Q: A tyrosine, offering both an aromatic face and a hydroxyl, stands out on a helix of this target, a helix-turn-helix domain-containing protein from Leuconostoc. What suits a nanobody facing such a site?

Target: MNRLKELRLERGLTLKYMQLGTGINFTTLSKYENNIQQPKLETWELLADYFDVDPEYLVGWSDVKRKELISGTAKNVQQKSD

Starting nanobody: EVQLVESGGGVVQPGGSLRLSCAASGSVSSLNAAFWYRQAAGIERELIATINIRNTGNYVDSVKGRFTISRDNSENTMYLQMNSLRAEDTGLYYCAAERITRYSSKMYWGQGTLVTVSS

This is the structural model for those sequences.
Amino acid sequence: MNRLKELRLERGLTLKYMQLGTGINFTTLSKYENNIQQPKLETWELLADYFDVDPEYLVGWSDVKRKELISGTAKNVQQKSD
Amino acid sequence: EVQLVESGGGVVQPGGSLRLSCAASGSVSSLNAAFWYRQAAGIERELIATINIRNTGNYVDSVKGRFTISRDNSENTMYLQMNSLRAEDTGLYYCAAERITRYSSKMYWGQGTLVTVSS
Repeated sequence: MNRLKELRLERGLTLKYMQLGTGINFTTLSKYENNIQQPKLETWELLADYFDVDPEYLVGWSDVKRKELISGTAKNVQQKSD
Repeated sequence: EVQLVESGGGVVQPGGSLRLSCAASGSVSSLNAAFWYRQAAGIERELIATINIRNTGNYVDSVKGRFTISRDNSENTMYLQMNSLRAEDTGLYYCAAERITRYSSKMYWGQGTLVTVSS
């Protein structure tokens, strides 16, 4: 299961609002987040960039939102708990 | 934080043109989409143009074909080219930008620039 709905709701976004930022029709975004339709790789990459996460996190393959190199040292970005 | 400053507003005749600018400063590296809104007297602020994460513009019907949004990422500035201006385009024009991170989202607003279209 992908994390599209999770990420959208965590940020308080509506599907129509996401359409403005991504350029993807909100009904198509609904199909993606509910696993009714699978986006192409390029669309996964765009959505990952939109949320500032790695594509692996977005598709549910990783628990690390984004690995970043900071001052020559890679760091895992920890998810804040609820 | 992010600061947005609009400029380029003024008084113009119907049928004329203006180019608005919106300069962003501060923590600008995580900005995704940007927006132009306008507010006429006694009316709620309305979204009129959006430039998405891939620099593609989108417009409401009332400005489509007359207004063009663009962005220069090297200067952290976006623009609204307004052509064929009409009296109903008069209002206060705000730029806005969203910052979406892996943890949160926030919308930043400028203070607005006034556009007056008068015969």

A: Comparing mutants gives some idea. Every structure and outcome here is computed, and none reflects a measured affinity. Numbering runs sequentially along each chain, without an antibody scheme.

Q: Would E98D hurt the binder's grip on the target?

A: No, it is predicted to improve it greatly. The start has no reliable pose, whereas Asp98 in CDR3 hydrogen-bonds to and rests against the target's Tyr17. Aspartate keeps the charge but is one methylene shorter, which probably places the carboxylate better. This mutant becomes the working design.

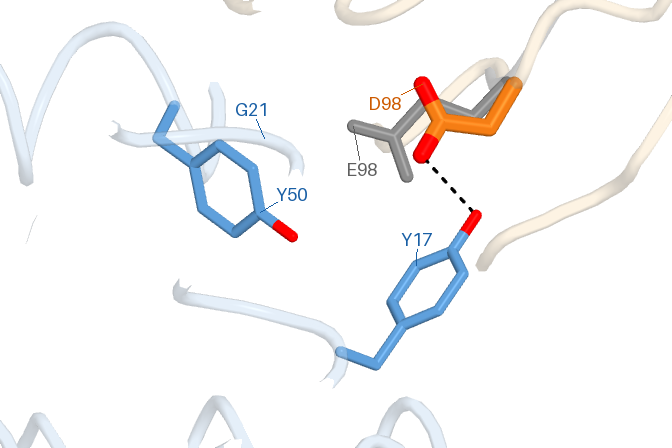
E98D near target Tyr17, Gly21 and Tyr50, with the old side chain gray, the new one orange and target residues blue. The close-ups each come from a single predicted structure, whose polar contacts are dashed; the text goes by what most predictions agree on, which may be fewer bonds.

Q: Suppose N32L goes in. What happens to binding?

A: Predicted binding decreases, so Asn32 stays. In CDR1, it hydrogen-bonds to the backbone of target Tyr50, while leucine's nonpolar side chain can only lean on that residue. Binder Arg99 also loses its bond to the backbone of target Ser81.

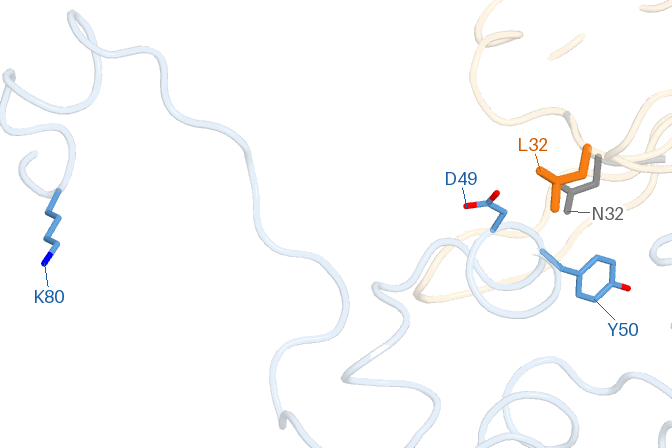
N32L beside target Asp49, Tyr50 and Lys80.

Q: How would you rate I53D with R102Q?

A: Very harmful, most likely, with no dependable pose. Ile53 in CDR2 lay against target Leu46, Asp49 and Tyr50, and Arg102 in CDR3 formed a salt bridge with target Asp52. Putting an acid on that partly greasy, partly acidic patch could hurt, as could removing the positive charge, but the effects can't be separated.

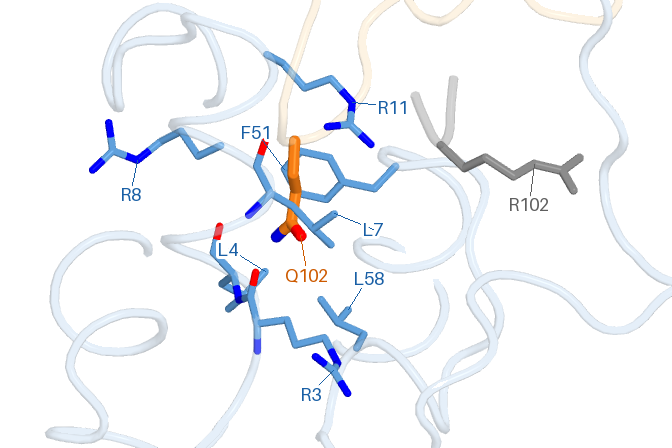
R102Q laid onto the earlier pose, near target Arg8, Arg11 and Phe51.

Q: How does N32K with S105A stack up against the working design?

A: Far ahead in predicted binding, and both edits are kept. Lys32 retains the bond to the target's Tyr50 backbone, adds one to the Asp49 backbone and forms a salt bridge with Asp52. Ala105 in CDR3 still touches target Arg11 but gives up serine's hydrogen bond. Binder Ser30 gains a bond to target Asp52, while binder Arg102 loses its salt bridge and Arg99 its bond to target Ser81. Lysine plausibly suits this acidic stretch, though neither edit is isolated.

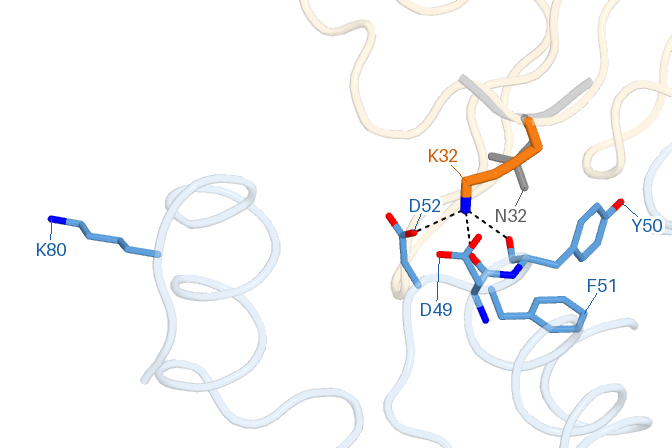
N32K among target Asp49, Tyr50, Phe51 and Asp52.

Q: Is I53T expected to increase affinity?

A: No, a large decrease is expected. Threonine keeps the main-chain bond to target Gly21 and adds a side-chain one, but loses isoleucine's packing against target Leu46 and Tyr50. Binder Ser30 also releases target Asp52 as Arg102 regains its bridge. Nonpolar coverage seems worth more here than another hydrogen bond.

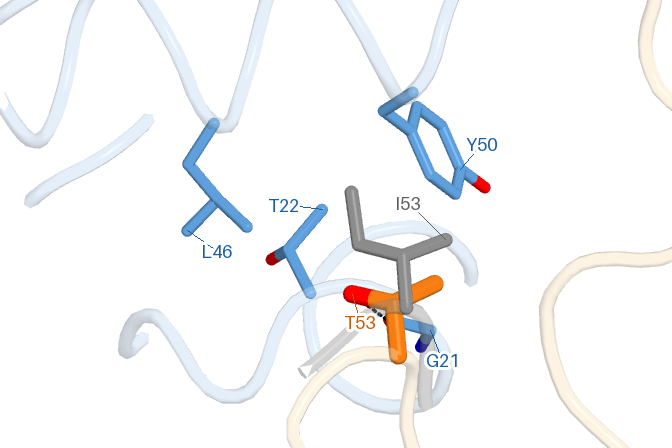
I53T near target Gly21, Leu46 and Tyr50.

Q: Would S30N loosen the binder's hold?

A: No, the modelled hold improves, and the edit is carried forward. Asn30 in CDR1 hydrogen-bonds to target Asp52 as serine did, and its larger side chain also packs there, which may explain the gain. The salt bridge to Asp52 passes from binder Lys32 to Arg102, and Lys32 loses its bond to the target's Tyr50 backbone.

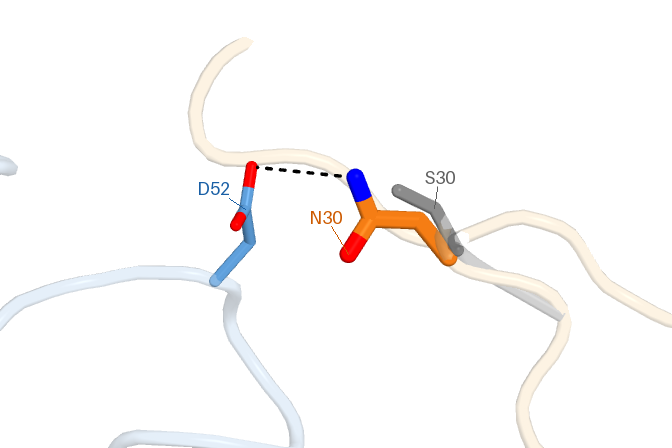
S30N beside target Asp52.

Q: What happens if F35W and I53Y go in together?

A: Computed binding decreases, so neither stays. Phe35 in CDR1 touches target Tyr17 and Leu20, while tryptophan meets only Tyr17. Tyr53 keeps isoleucine's contacts and adds a hydrogen bond to target Asp49. However, binder Thr50 and Asp98 stop packing against Leu20 and Tyr17 respectively, suggesting that the added bulk disturbs the fit.

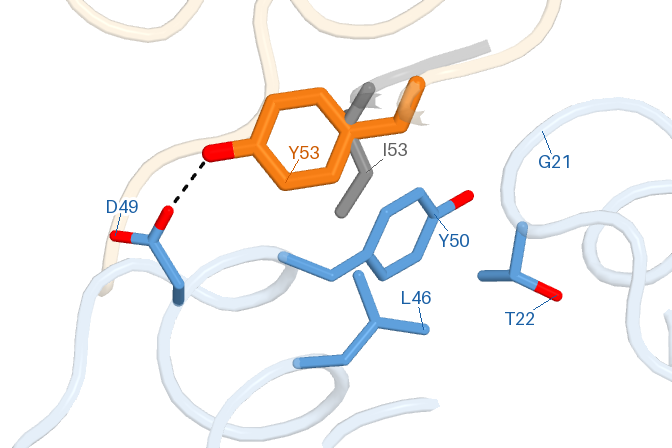
I53Y near target Leu46, Asp49 and Tyr50.

Q: Rate D98V as a change to binding.

A: Strongly harmful, the prediction says. Valine still sits against target Tyr17, but cannot make aspartate's hydrogen bond, and binder Asn30 loses contact with target Asp52. Taken with the starting glutamate, this suggests the position needs both a polar group and a particular reach.

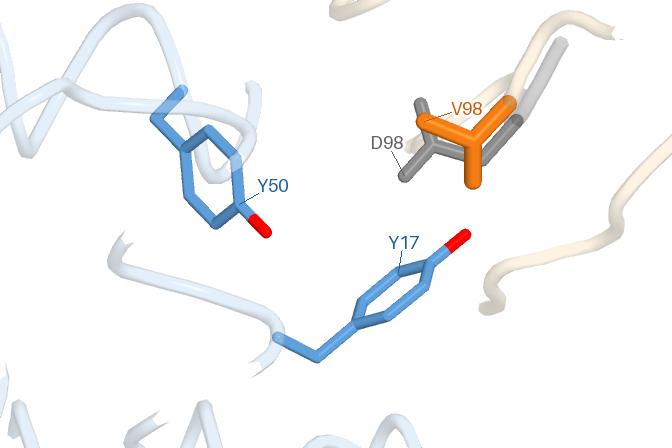
D98V with target Tyr17 and Tyr50.

Q: How does N52P compare with the working design?

A: Behind it in predicted binding. The binder's Asn52, in CDR2, rests on target Gly21 and Thr22, and proline extends this to Gly23. Nearby packing grows too, so the contacts don't explain the drop.

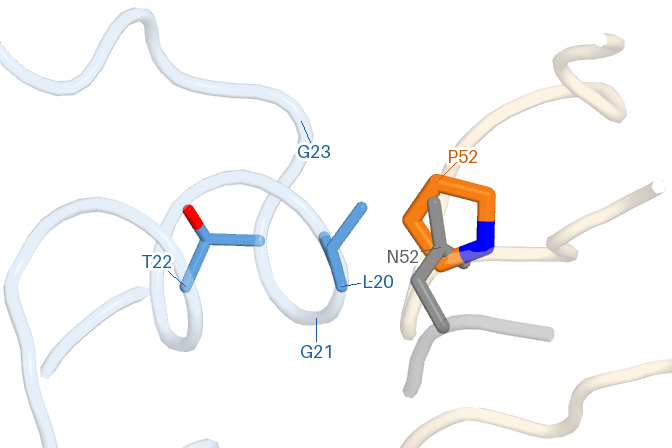
N52P along target Leu20, Gly21, Thr22 and Gly23.

Q: Should N52E with Y103V raise affinity?

A: No, a steep fall is expected, and the mutant can't be placed with confidence. Binder Asn52 lay against target Gly21 and Thr22, while Tyr103 in CDR3 only grazed target Arg11 and Lys65. A longer, charged glutamate may fit poorly, or the tyrosine may support its loop; either edit could be responsible.

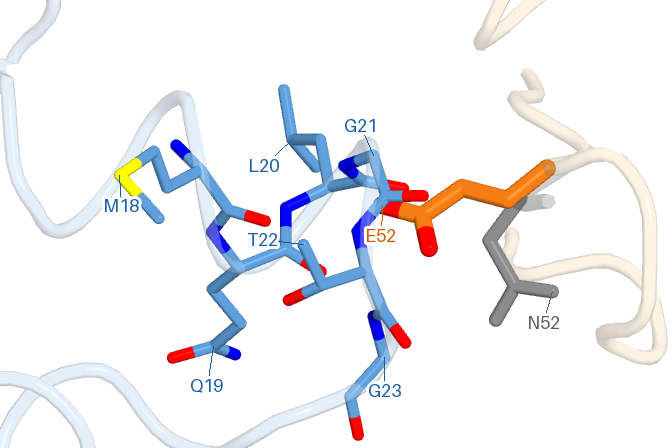
N52E laid onto the earlier pose, near target Leu20, Gly21 and Thr22.

Q: Would M107I weaken the grip?

A: No, predicted binding holds about steady. Met107 in CDR3 lies against target Tyr17 and isoleucine merely brushes it, so that contact appears to matter little. The working design keeps methionine.

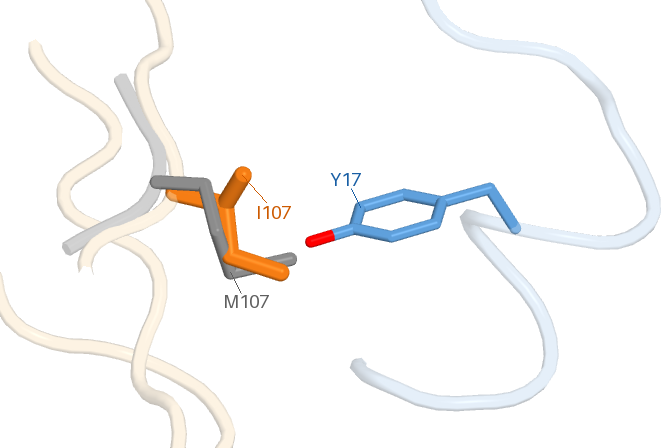
M107I beside target Tyr17.

Q: Say K32N and R102Y are introduced. What does binding do?

A: It is predicted to drop sharply. Asn32 bonds to the target backbone at Tyr50 instead of Asp49. Tyr102 still packs against target Asp52 and Lys65 but cannot form the salt bridge, and binder Asn30 loses Asp52 too. Removing both positive charges near an acidic patch is a likely cause, though each edit's share is unknown.

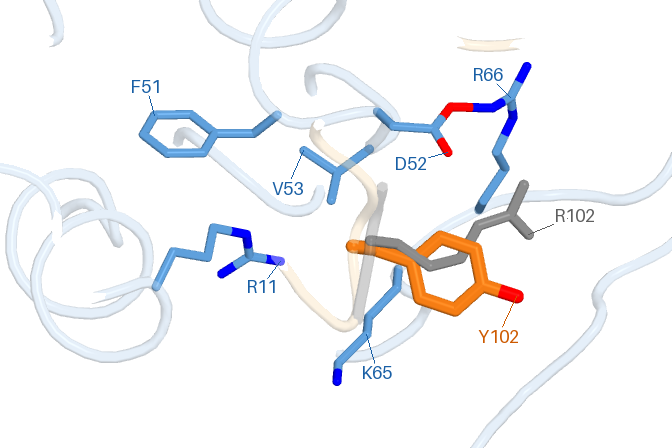
R102Y among target Arg11, Phe51, Asp52 and Lys65.

Q: What is your rating of I100V?

A: Harmful, most likely. In CDR3, both residues touch target Tyr50 and Phe51, but valine is a carbon smaller and may fill the space less well. Binder Phe35 also loses target Tyr17, and Arg102 its backbone bond to target Asp52, although Lys32 regains a bond to target Tyr50.

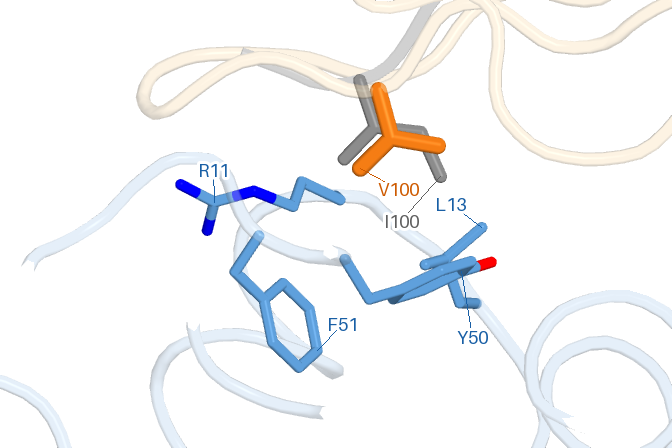
I100V near target Leu13, Tyr50 and Phe51.

Q: Where does K32Y stand against the working design?

A: Far behind in the predictions, with no trustworthy pose. Lys32 bonded to the target's Asp49 backbone and lay along Tyr50. A rigid, uncharged ring probably cannot stand in for that slender, flexible donor.

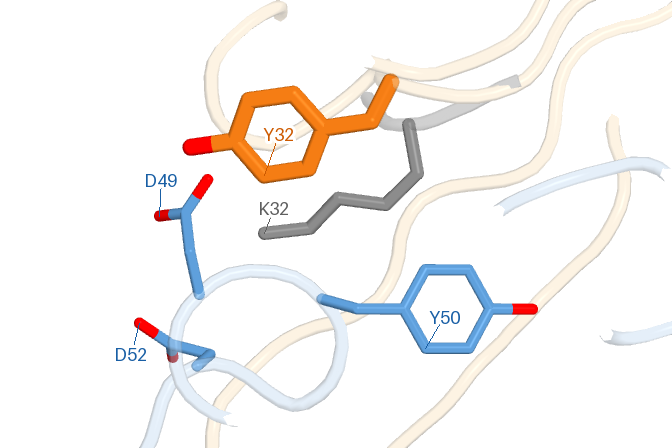
K32Y laid onto the earlier pose, beside target Asp49, Tyr50 and Asp52.

Q: Is higher affinity expected from F35V?

A: No, a decrease is expected. Phenylalanine spans target Tyr17 and Leu20, whereas valine makes no lasting contact and is presumably too short. Binder Asn52 also slips off target Thr22, and Ile100 off target Phe51.

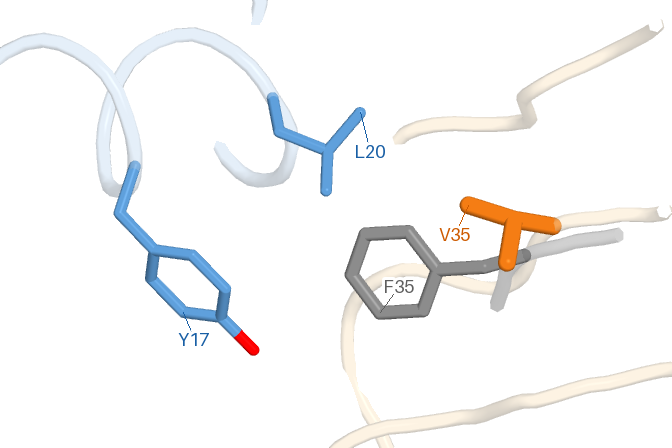
F35V with target Tyr17 and Leu20.

Q: Would D98S with I100M hurt the grip?

A: Yes, modelled binding weakens greatly and no convincing pose emerges. Asp98 bonded to target Tyr17, and Ile100 nestled against target Tyr50 and Phe51. Serine may fall short of its partner, or methionine may fit differently, but this pair can't tell us which.

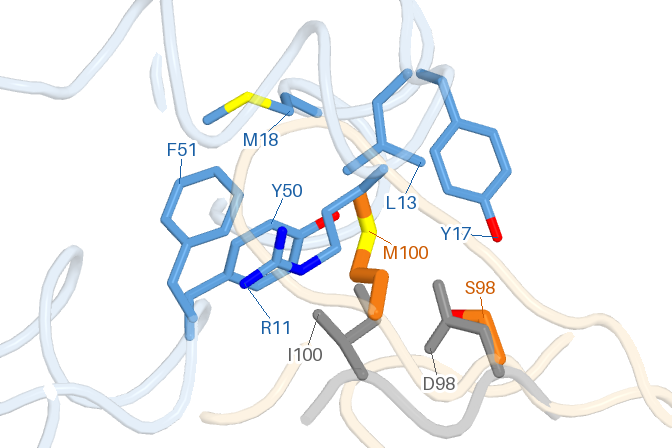
I100M and D98S laid onto the earlier pose, near target Tyr17, Tyr50 and Phe51.

Q: Which design comes out best overall?

A: The one carrying S30N, N32K, E98D and S105A. It has a confidently modelled interface and is predicted to bind far better than the start.

Its sequence: EVQLVESGGGVVQPGGSLRLSCAASGSVSNLKAAFWYRQAAGIERELIATINIRNTGNYVDSVKGRFTISRDNSENTMYLQMNSLRAEDTGLYYCAADRITRYSAKMYWGQGTLVTVSS

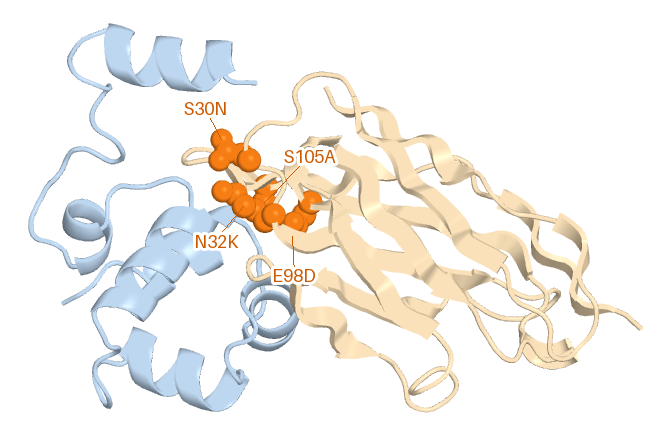
The final complex, with the target pale blue, the binder pale orange and side chains that differ from the start as orange spheres.

Q: So what does this target want from a binder?

A: Around the target's Tyr17, the predictions favor a short acid at binder position 98 and phenylalanine at 35, which also reaches target Leu20. On the surface formed by target Leu46, Tyr50 and Phe51, they favor isoleucine at binder positions 53 and 100. By the acidic target residues Asp49 and Asp52, they favor hydrogen-bond donors and positive charge: binder Asn30, Lys32 and Arg102, although the arginine is only ever changed alongside another residue.

They disfavor glutamate or valine at binder position 98, leucine or tyrosine at 32, threonine at 53, proline at 52, and shrinking 35 or 100 to valine. Position 107 tolerates isoleucine. Added contacts alone are a poor guide, since the favored side chains match their patch in length, shape and chemistry.